The target is Carrier domain-containing protein.

Target sequence: MSAELPTVEELATQLQAVSGADEVDVDAALLQLSDVDSLDLMEWLYGFQNQYPHIPADESLFKDIDDSTTLRTVHQRLLDLVPAAG

Starting minibinder: PLILPPRMRQKKQTEDILEIEFTFTNGIIVNAVIIRVKKDPTRVFVTLEARGEIVRFVLTGVGPTFDAKTALEILMQVMKVIEPLLEKLAQ

Computed backbone of the complex, before any changes:
């Protein structure tokens, strides 16, 4: 059974749609994105949960968020939620 | 949990006050007023109002300004309080 995980680029597109940003650099710090605010990140998360209800994504994706946390970081955390041995 | 995908709109932000309106797909609107505690900048007072119900609480361990990190931390905790409020209002 194949996992339906979006790519980091698809996450960027989703975040652009929520925020209205012209582009989202997946390697830029999320907290430094001037066109993306914390409301956009939470809206993205809830939309993601609705779209991918079998992935146990929650606010822990943003746990300990700092200036080194990027969308690629969040994507890796999503990958880590997918059970490889289960 | 009973989380409908909310729309979130920041109504006001000053150095000390953050106001957010949550609109849920079931038509419930929650207004949040978040006030930074100057004497203890790791704390904020939160007042939620929805359909005449008022819930007040304190969040701890947050940053001293309403920057993006702090706002995100506050939002994550506020939603945990909103969940039971929504359940009550949906009865």
């Amino acid at each position: 059974m194949s996992a339906e995980l979006p790519t980091v680029e698809e996450l960027a597109t989703q975040l652009q749609a929520v925020s209205g940003a012209d582009e989202v650099d997946v390697d830029a710090a999320l907290l430094q994105l001037s066109d993306v605010d914390s409301l956009d990140l939470m809206e993205w998360l809830y939309g993601f949960q609705n779209q991918y209800p079998h992935i146990p994504a929650d606010e822990s994706l943003f746990k300990d968020i700092d200036d080194s946390t990027t969308l690629r970081t969040v994507h890796q955390r999503l990958l880590d939620l997918v059970p490889a041995a289960g | 949990p009973l989380i409908l995908p909310p729309r979130m709109r920041q109504k006001k932000q000053t150095e000390d006050i953050l106001e957010i309106e949550f609109t849920f797909t079931n038509g419930i609107i929650v207004n949040a007023v978040i006030i930074r505690v100057k004497k203890d900048p790791t704390r904020v007072f939160v007042t939620l109002e929805a359909r005449g119900e008022i819930v007040r609480f304190v969040l701890t361990g947050v940053g001293p300004t309403f920057d993006a990190k702090t706002a995100l931390e506050i939002l994550m905790q506020v939603m945990k309080v909103i969940e039971p409020l929504l359940e009550k209002l949906a009865q």

All structures here are computed, and the effect of each change is inferred from a prediction rather than measured.

## Round 1: p.Arg9Lys and p.Lys69Ala

In the binder, strand residue Arg9 grazes target Leu39, while helix residue Lys69 lies against target Leu31 and Ile65 and hydrogen-bonds to the Ile65 backbone. The pair is predicted to be deleterious, so the starting design remains the reference. The variant cannot be placed reliably. Losing the long Lys69 side chain is a plausible cause, though neither change is tested alone.

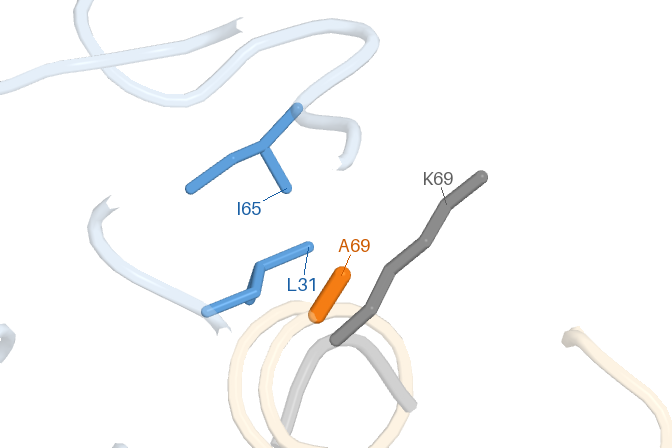
p.Lys69Ala overlaid on the earlier pose near target Leu31 and Ile65, with the old side chain gray, the new one orange and target residues blue. Only one of the repeated predictions is pictured each time, with dashes for its possible hydrogen bonds; only those that persist from model to model count as bonds in the text.

## Round 2: p.Ala68Lys

Ala68, on the binder helix, touches target Leu31 and makes a backbone hydrogen bond to target Ser38. Predicted affinity rises sharply, and this variant becomes the reference. Lys68 hydrogen-bonds to the backbone of target Leu30, Leu31, Leu33 and Val36, and rests against Leu31, Asp37 and Ser38. Its amino group probably caps carbonyls left exposed where a target helix gives way to a loop, which alanine cannot do.

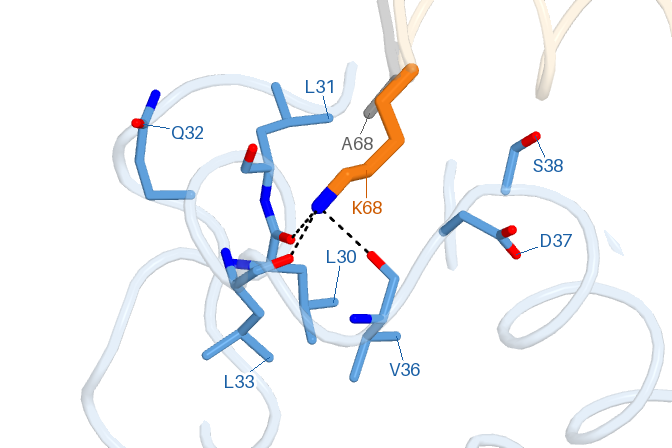
p.Ala68Lys with target Leu30, Leu31, Leu33, Val36, Asp37 and Ser38.

## Round 3: p.Met76Arg

Further along the binder helix, Met76 contacts target Met42 and Glu59. The calculation strongly disfavors arginine and yields no dependable pose. Despite the nearby glutamate, burying a charge against Met42 is probably too costly.

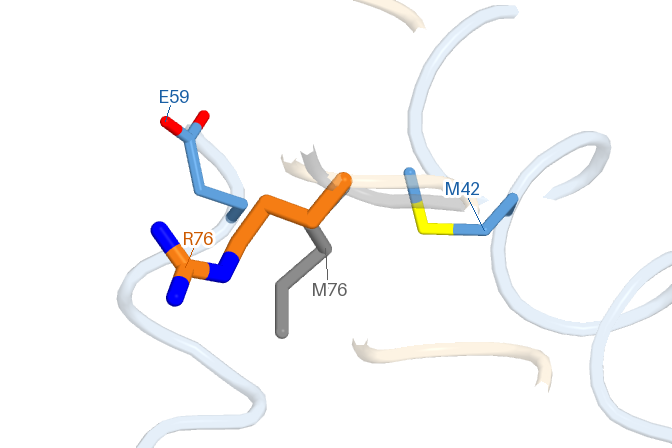
p.Met76Arg overlaid on the earlier pose, with target Met42 and Glu59.

## Round 4: p.Pro5Ser and p.Arg56Lys

Binder loop residue Pro5 leans on target Tyr46, while strand residue Arg56 has no lasting target contact. The pair is predicted to be neutral and is not kept. Ser5 only brushes target Tyr46, Gly47 and Asn50, and Lys56 stays off the interface, suggesting that this proline ring is dispensable.

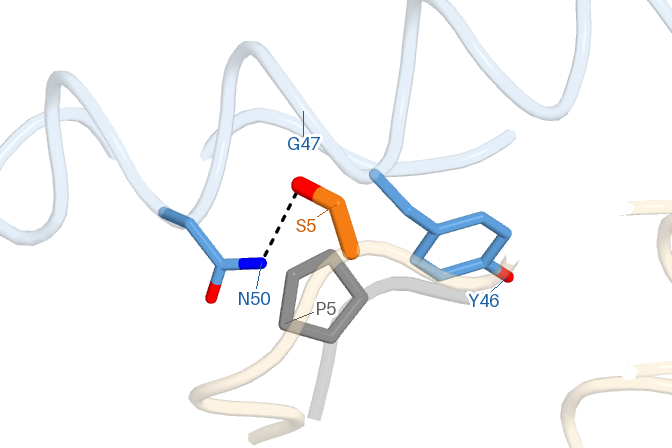
p.Pro5Ser with target Tyr46, Gly47 and Asn50.

## Round 5: p.Pro6Lys

The next binder residue, Pro6, also sits against target Tyr46. Lysine here is predicted to weaken binding. It finds no stable partner on the target, so the likely cost is the lost fit of a rigid proline against an aromatic ring.

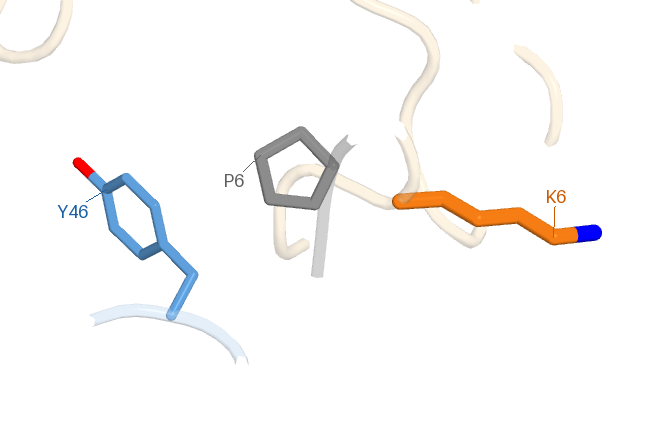
p.Pro6Lys with target Tyr46.

## Round 6: p.Gln10Phe and p.Lys68Asn

Binder strand residue Gln10 skims target Leu39, and Lys68 bonds to the target backbone between Leu30 and Val36. Together the changes are predicted to be highly damaging, and no trustworthy complex emerges. Asparagine is uncharged and probably too short to reach the same carbonyls, although Phe10 may share the blame.

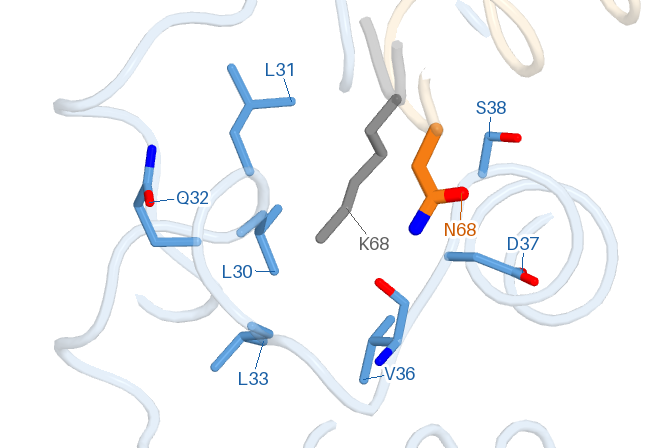
p.Lys68Asn overlaid on the earlier pose, with target Leu30, Leu31, Leu33 and Val36.

## Round 7: p.Pro5Ser and p.Met8Ile

Binder Pro5 contacts target Tyr46. Met8, on the binder's first strand, lies across target Leu39, Met42 and Tyr46, with a backbone hydrogen bond to Glu43. The pair is predicted to be tolerated, without gain, so the reference stands. Ser5 again makes only light contact. Ile8 keeps the hydrogen bond and meets target Leu39, Met42 and Glu43, so another hydrophobic side chain can apparently cover this patch.

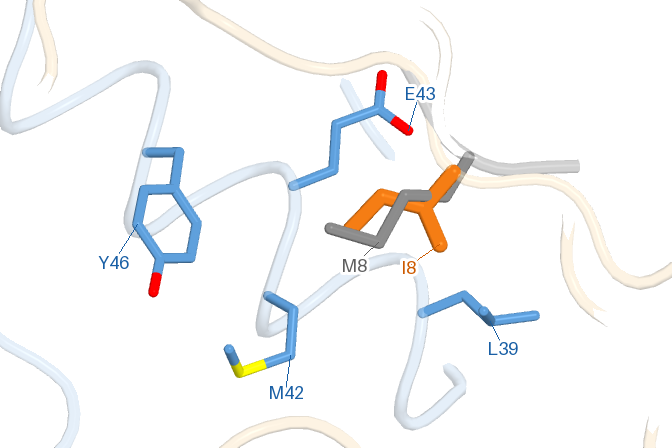
p.Met8Ile with target Leu39, Met42, Glu43 and Tyr46.

## Round 8: p.Leu2Val and p.Arg7Asn

In the reference, binder loop residue Leu2 has no consistent target contact, and strand residue Arg7 only grazes target Glu43. Predicted affinity falls. Val2 and Asn7 show the same contact pattern, which leaves the result unexplained. Removing a positive charge near Glu43 is one possibility.

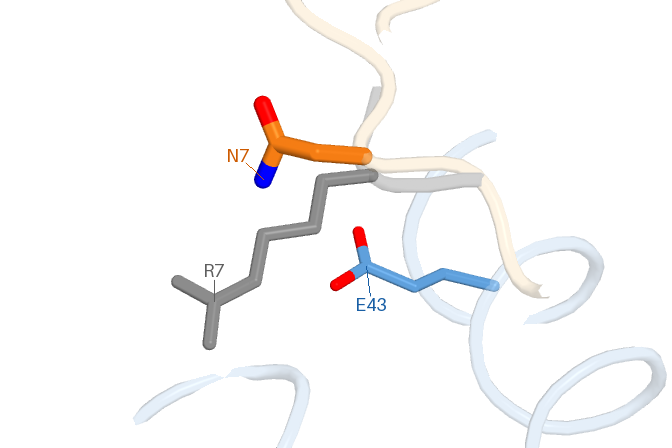
p.Arg7Asn with target Glu43.

## Round 9: p.Lys68Gly and p.Lys80Glu

On the binder helix, Lys68 holds the backbone of target Leu30, Leu31, Leu33 and Val36, while Lys80 lightly touches target Glu59. This combination is heavily disfavored by the calculation, and its placement is uncertain. Either change could be responsible: glycine removes the bonding side chain and tends to loosen helices, while glutamate puts a like charge near Glu59.

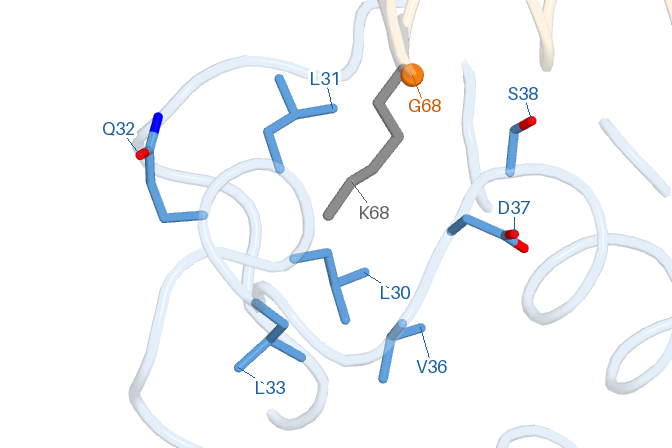
p.Lys68Gly overlaid on the earlier pose, with target Leu30, Leu31, Leu33 and Val36.

## Round 10: p.Ala71Lys and p.Met76Ile

Binder helix residue Ala71 just reaches target Ser38, and Met76 rests on target Met42 and Glu59. The pair is predicted to strengthen binding, and both changes enter the reference. Lys71 sits more fully against Ser38, Ile76 keeps the methionine's partners, and binder Lys68 gains a backbone hydrogen bond to Ser38. The added charge may suit nearby target Asp37, and isoleucine offers a less flexible nonpolar surface, but the contributions cannot be separated.

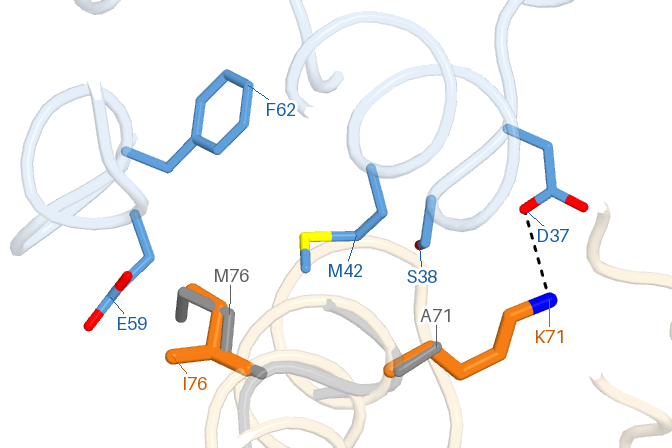
p.Met76Ile and p.Ala71Lys with target Asp37, Ser38, Met42, Glu59 and Phe62.

## Round 11: p.Ile3Asn and p.Val37Asp

Binder Ile3 and Val37 lie in loops, and neither steadily touches the target in the reference. The changes are predicted to be beneficial, and both are carried forward. The new residues also stay off the interface, but binder Leu2 gains a backbone hydrogen bond to target Gln49, while binder Lys80 loses a salt bridge to target Glu59. The effect seems indirect, perhaps a shift of the binder's N-terminal loop.

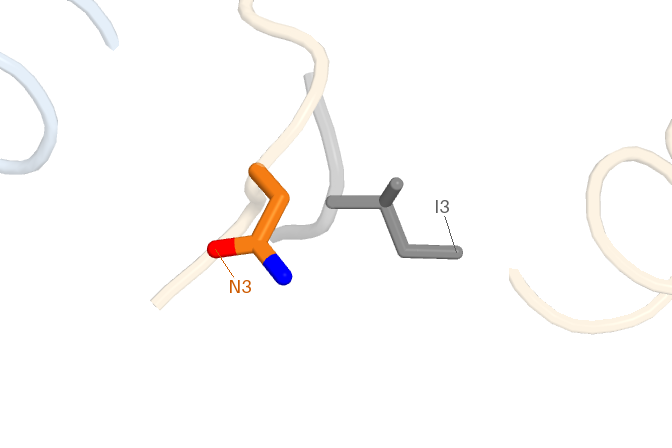
p.Ile3Asn, with no target residue near enough to draw.

## Round 12: p.Met79Leu

Met79, on the binder helix, lies against target Tyr46. With leucine, predicted affinity falls. Leu79 still meets Tyr46 and binder Lys80 gains contact with target Glu59, but the bond to target Gln49 disappears, and binder Pro5 and Ile20 lose touch with target Asn50 and Leu39, respectively. The shorter, branched side chain may alter how the whole binder sits.

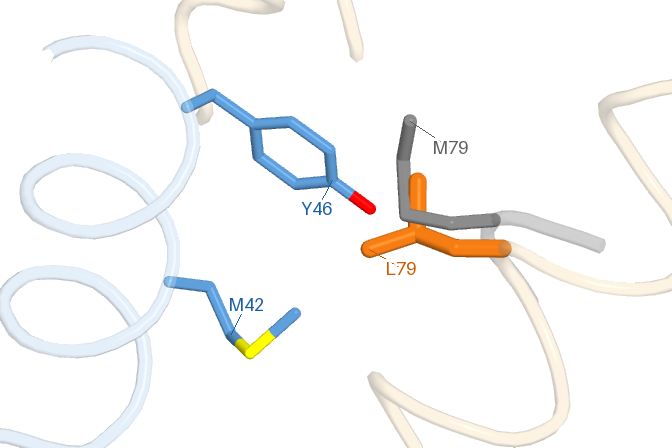
p.Met79Leu with target Met42 and Tyr46.

## Round 13: p.Pro1Val and p.Lys69Asn

The binder's terminal Pro1 brushes target Gln49, while Lys69 spans target Leu31 and Ile65 and bonds to the latter's backbone. The pair is predicted to weaken binding greatly. Asn69 retains only Leu31, Val1 makes no lasting contact, and binder Leu2 loses its bond to Gln49. As in round 1, a shorter residue 69 seems unable to bridge to Ile65, though both rounds include a second change.

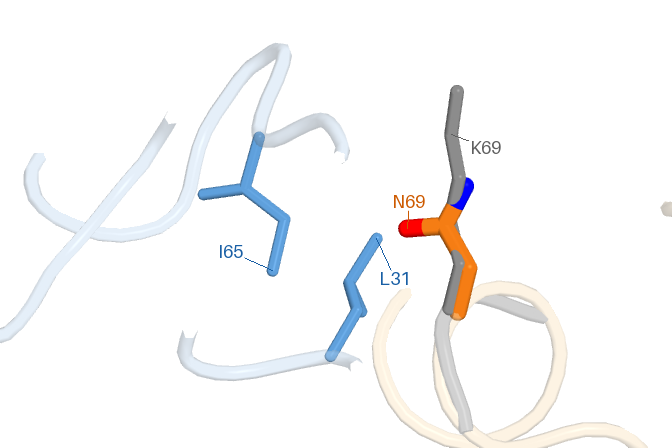
p.Lys69Asn with target Leu31 and Ile65.

## Round 14: p.Leu72Tyr

Binder helix residue Leu72 nestles among target Leu41, Met42, Phe62 and Ile65. Tyrosine is predicted to be severely deleterious. It adds a hydrogen bond to the target Glu59 backbone but loses Ile65, and binder Leu2 no longer bonds to target Gln49. A large ring with a polar tip probably fits this hydrophobic pocket poorly.

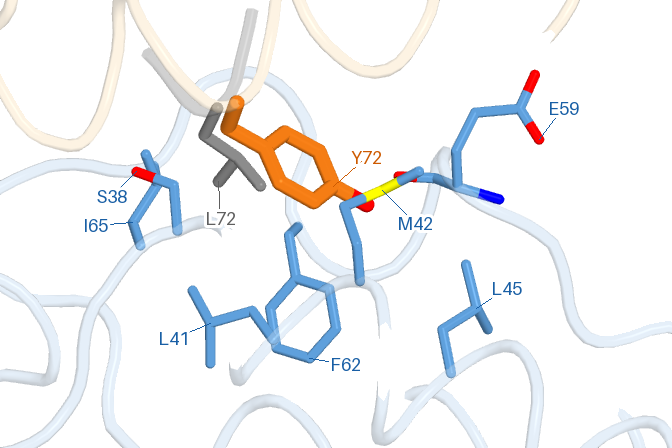
p.Leu72Tyr with target Leu41, Met42, Glu59, Phe62 and Ile65.

## Round 15: p.Leu72Phe

Binder Leu72, in the same hydrophobic pocket, now gives way to a ring without the hydroxyl. Predicted affinity falls steeply. Phe72 keeps target Leu41, Met42 and Phe62 but also misses Ile65. Binder Met8 loses target Tyr46, although binder Met79 gains target Met42 and Lys80 regains its salt bridge to target Glu59. With both aromatics disfavored, bulk and shape are a likelier problem than polarity.

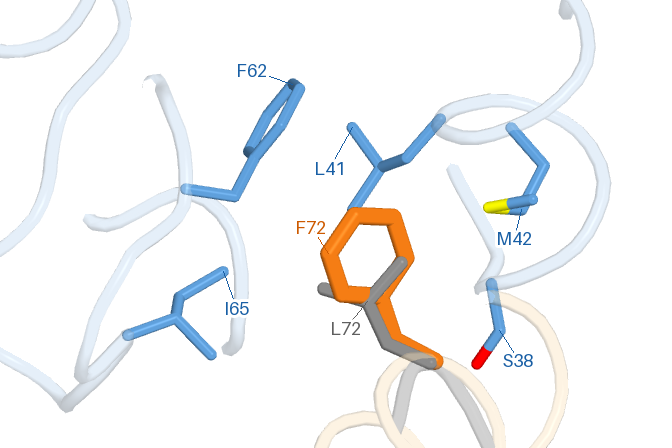
p.Leu72Phe with target Leu41, Met42, Phe62 and Ile65.

## Round 16: p.Arg9Met and p.Met79Phe

Binder Arg9 makes glancing contact with target Leu39, and Met79 rests on target Tyr46. The calculation strongly disfavors the pair. Met9 remains peripheral, while Phe79 touches target Met42 and Tyr46, and binder Met8 loses Tyr46. The ring may crowd that shared surface, consistent with round 12's preference for flexible methionine, but an effect of Met9 cannot be excluded.

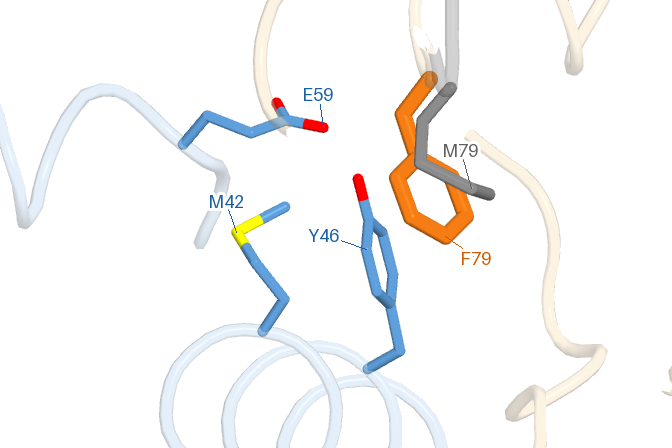
p.Met79Phe with target Met42, Tyr46 and Glu59.

## What the predictions favor

The best design is the reference from round 11, carrying p.Ile3Asn, p.Val37Asp, p.Ala68Lys, p.Ala71Lys and p.Met76Ile. It is predicted to bind far more strongly than the start.

Final sequence: PLNLPPRMRQKKQTEDILEIEFTFTNGIIVNAVIIRDKKDPTRVFVTLEARGEIVRFVLTGVGPTFDKKTKLEILIQVMKVIEPLLEKLAQ

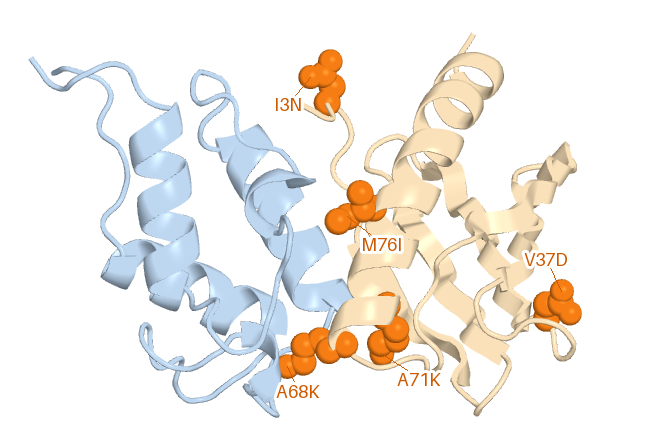
The final complex, with the target pale blue, the binder pale orange and side chains that differ from the start as orange spheres.

The predictions favor a binder helix that combines long lysines with aliphatic side chains. Lys68 has the clearest support, reaching the target backbone from Leu30 to Val36. Lys69 bridges target Leu31 and Ile65, and Lys71 forms a salt bridge with target Asp37 in the final model, though the evidence for both comes from paired changes.

Along the same helix, the calculation prefers leucine at 72 for the pocket around target Phe62, a nonpolar residue such as isoleucine at 76 against target Met42, and methionine at 79 against target Tyr46. Binder Leu75, never varied, covers target Ser38, Leu39 and Met42. Outside the helix, proline is favored at binder position 6, position 8 appears to accept methionine or isoleucine, and position 5 tolerates serine.

In the binder, the predictions argue against short side chains at 68 and 69, aromatic rings at 72, arginine at 76, lysine at 6, and leucine or probably phenylalanine at 79.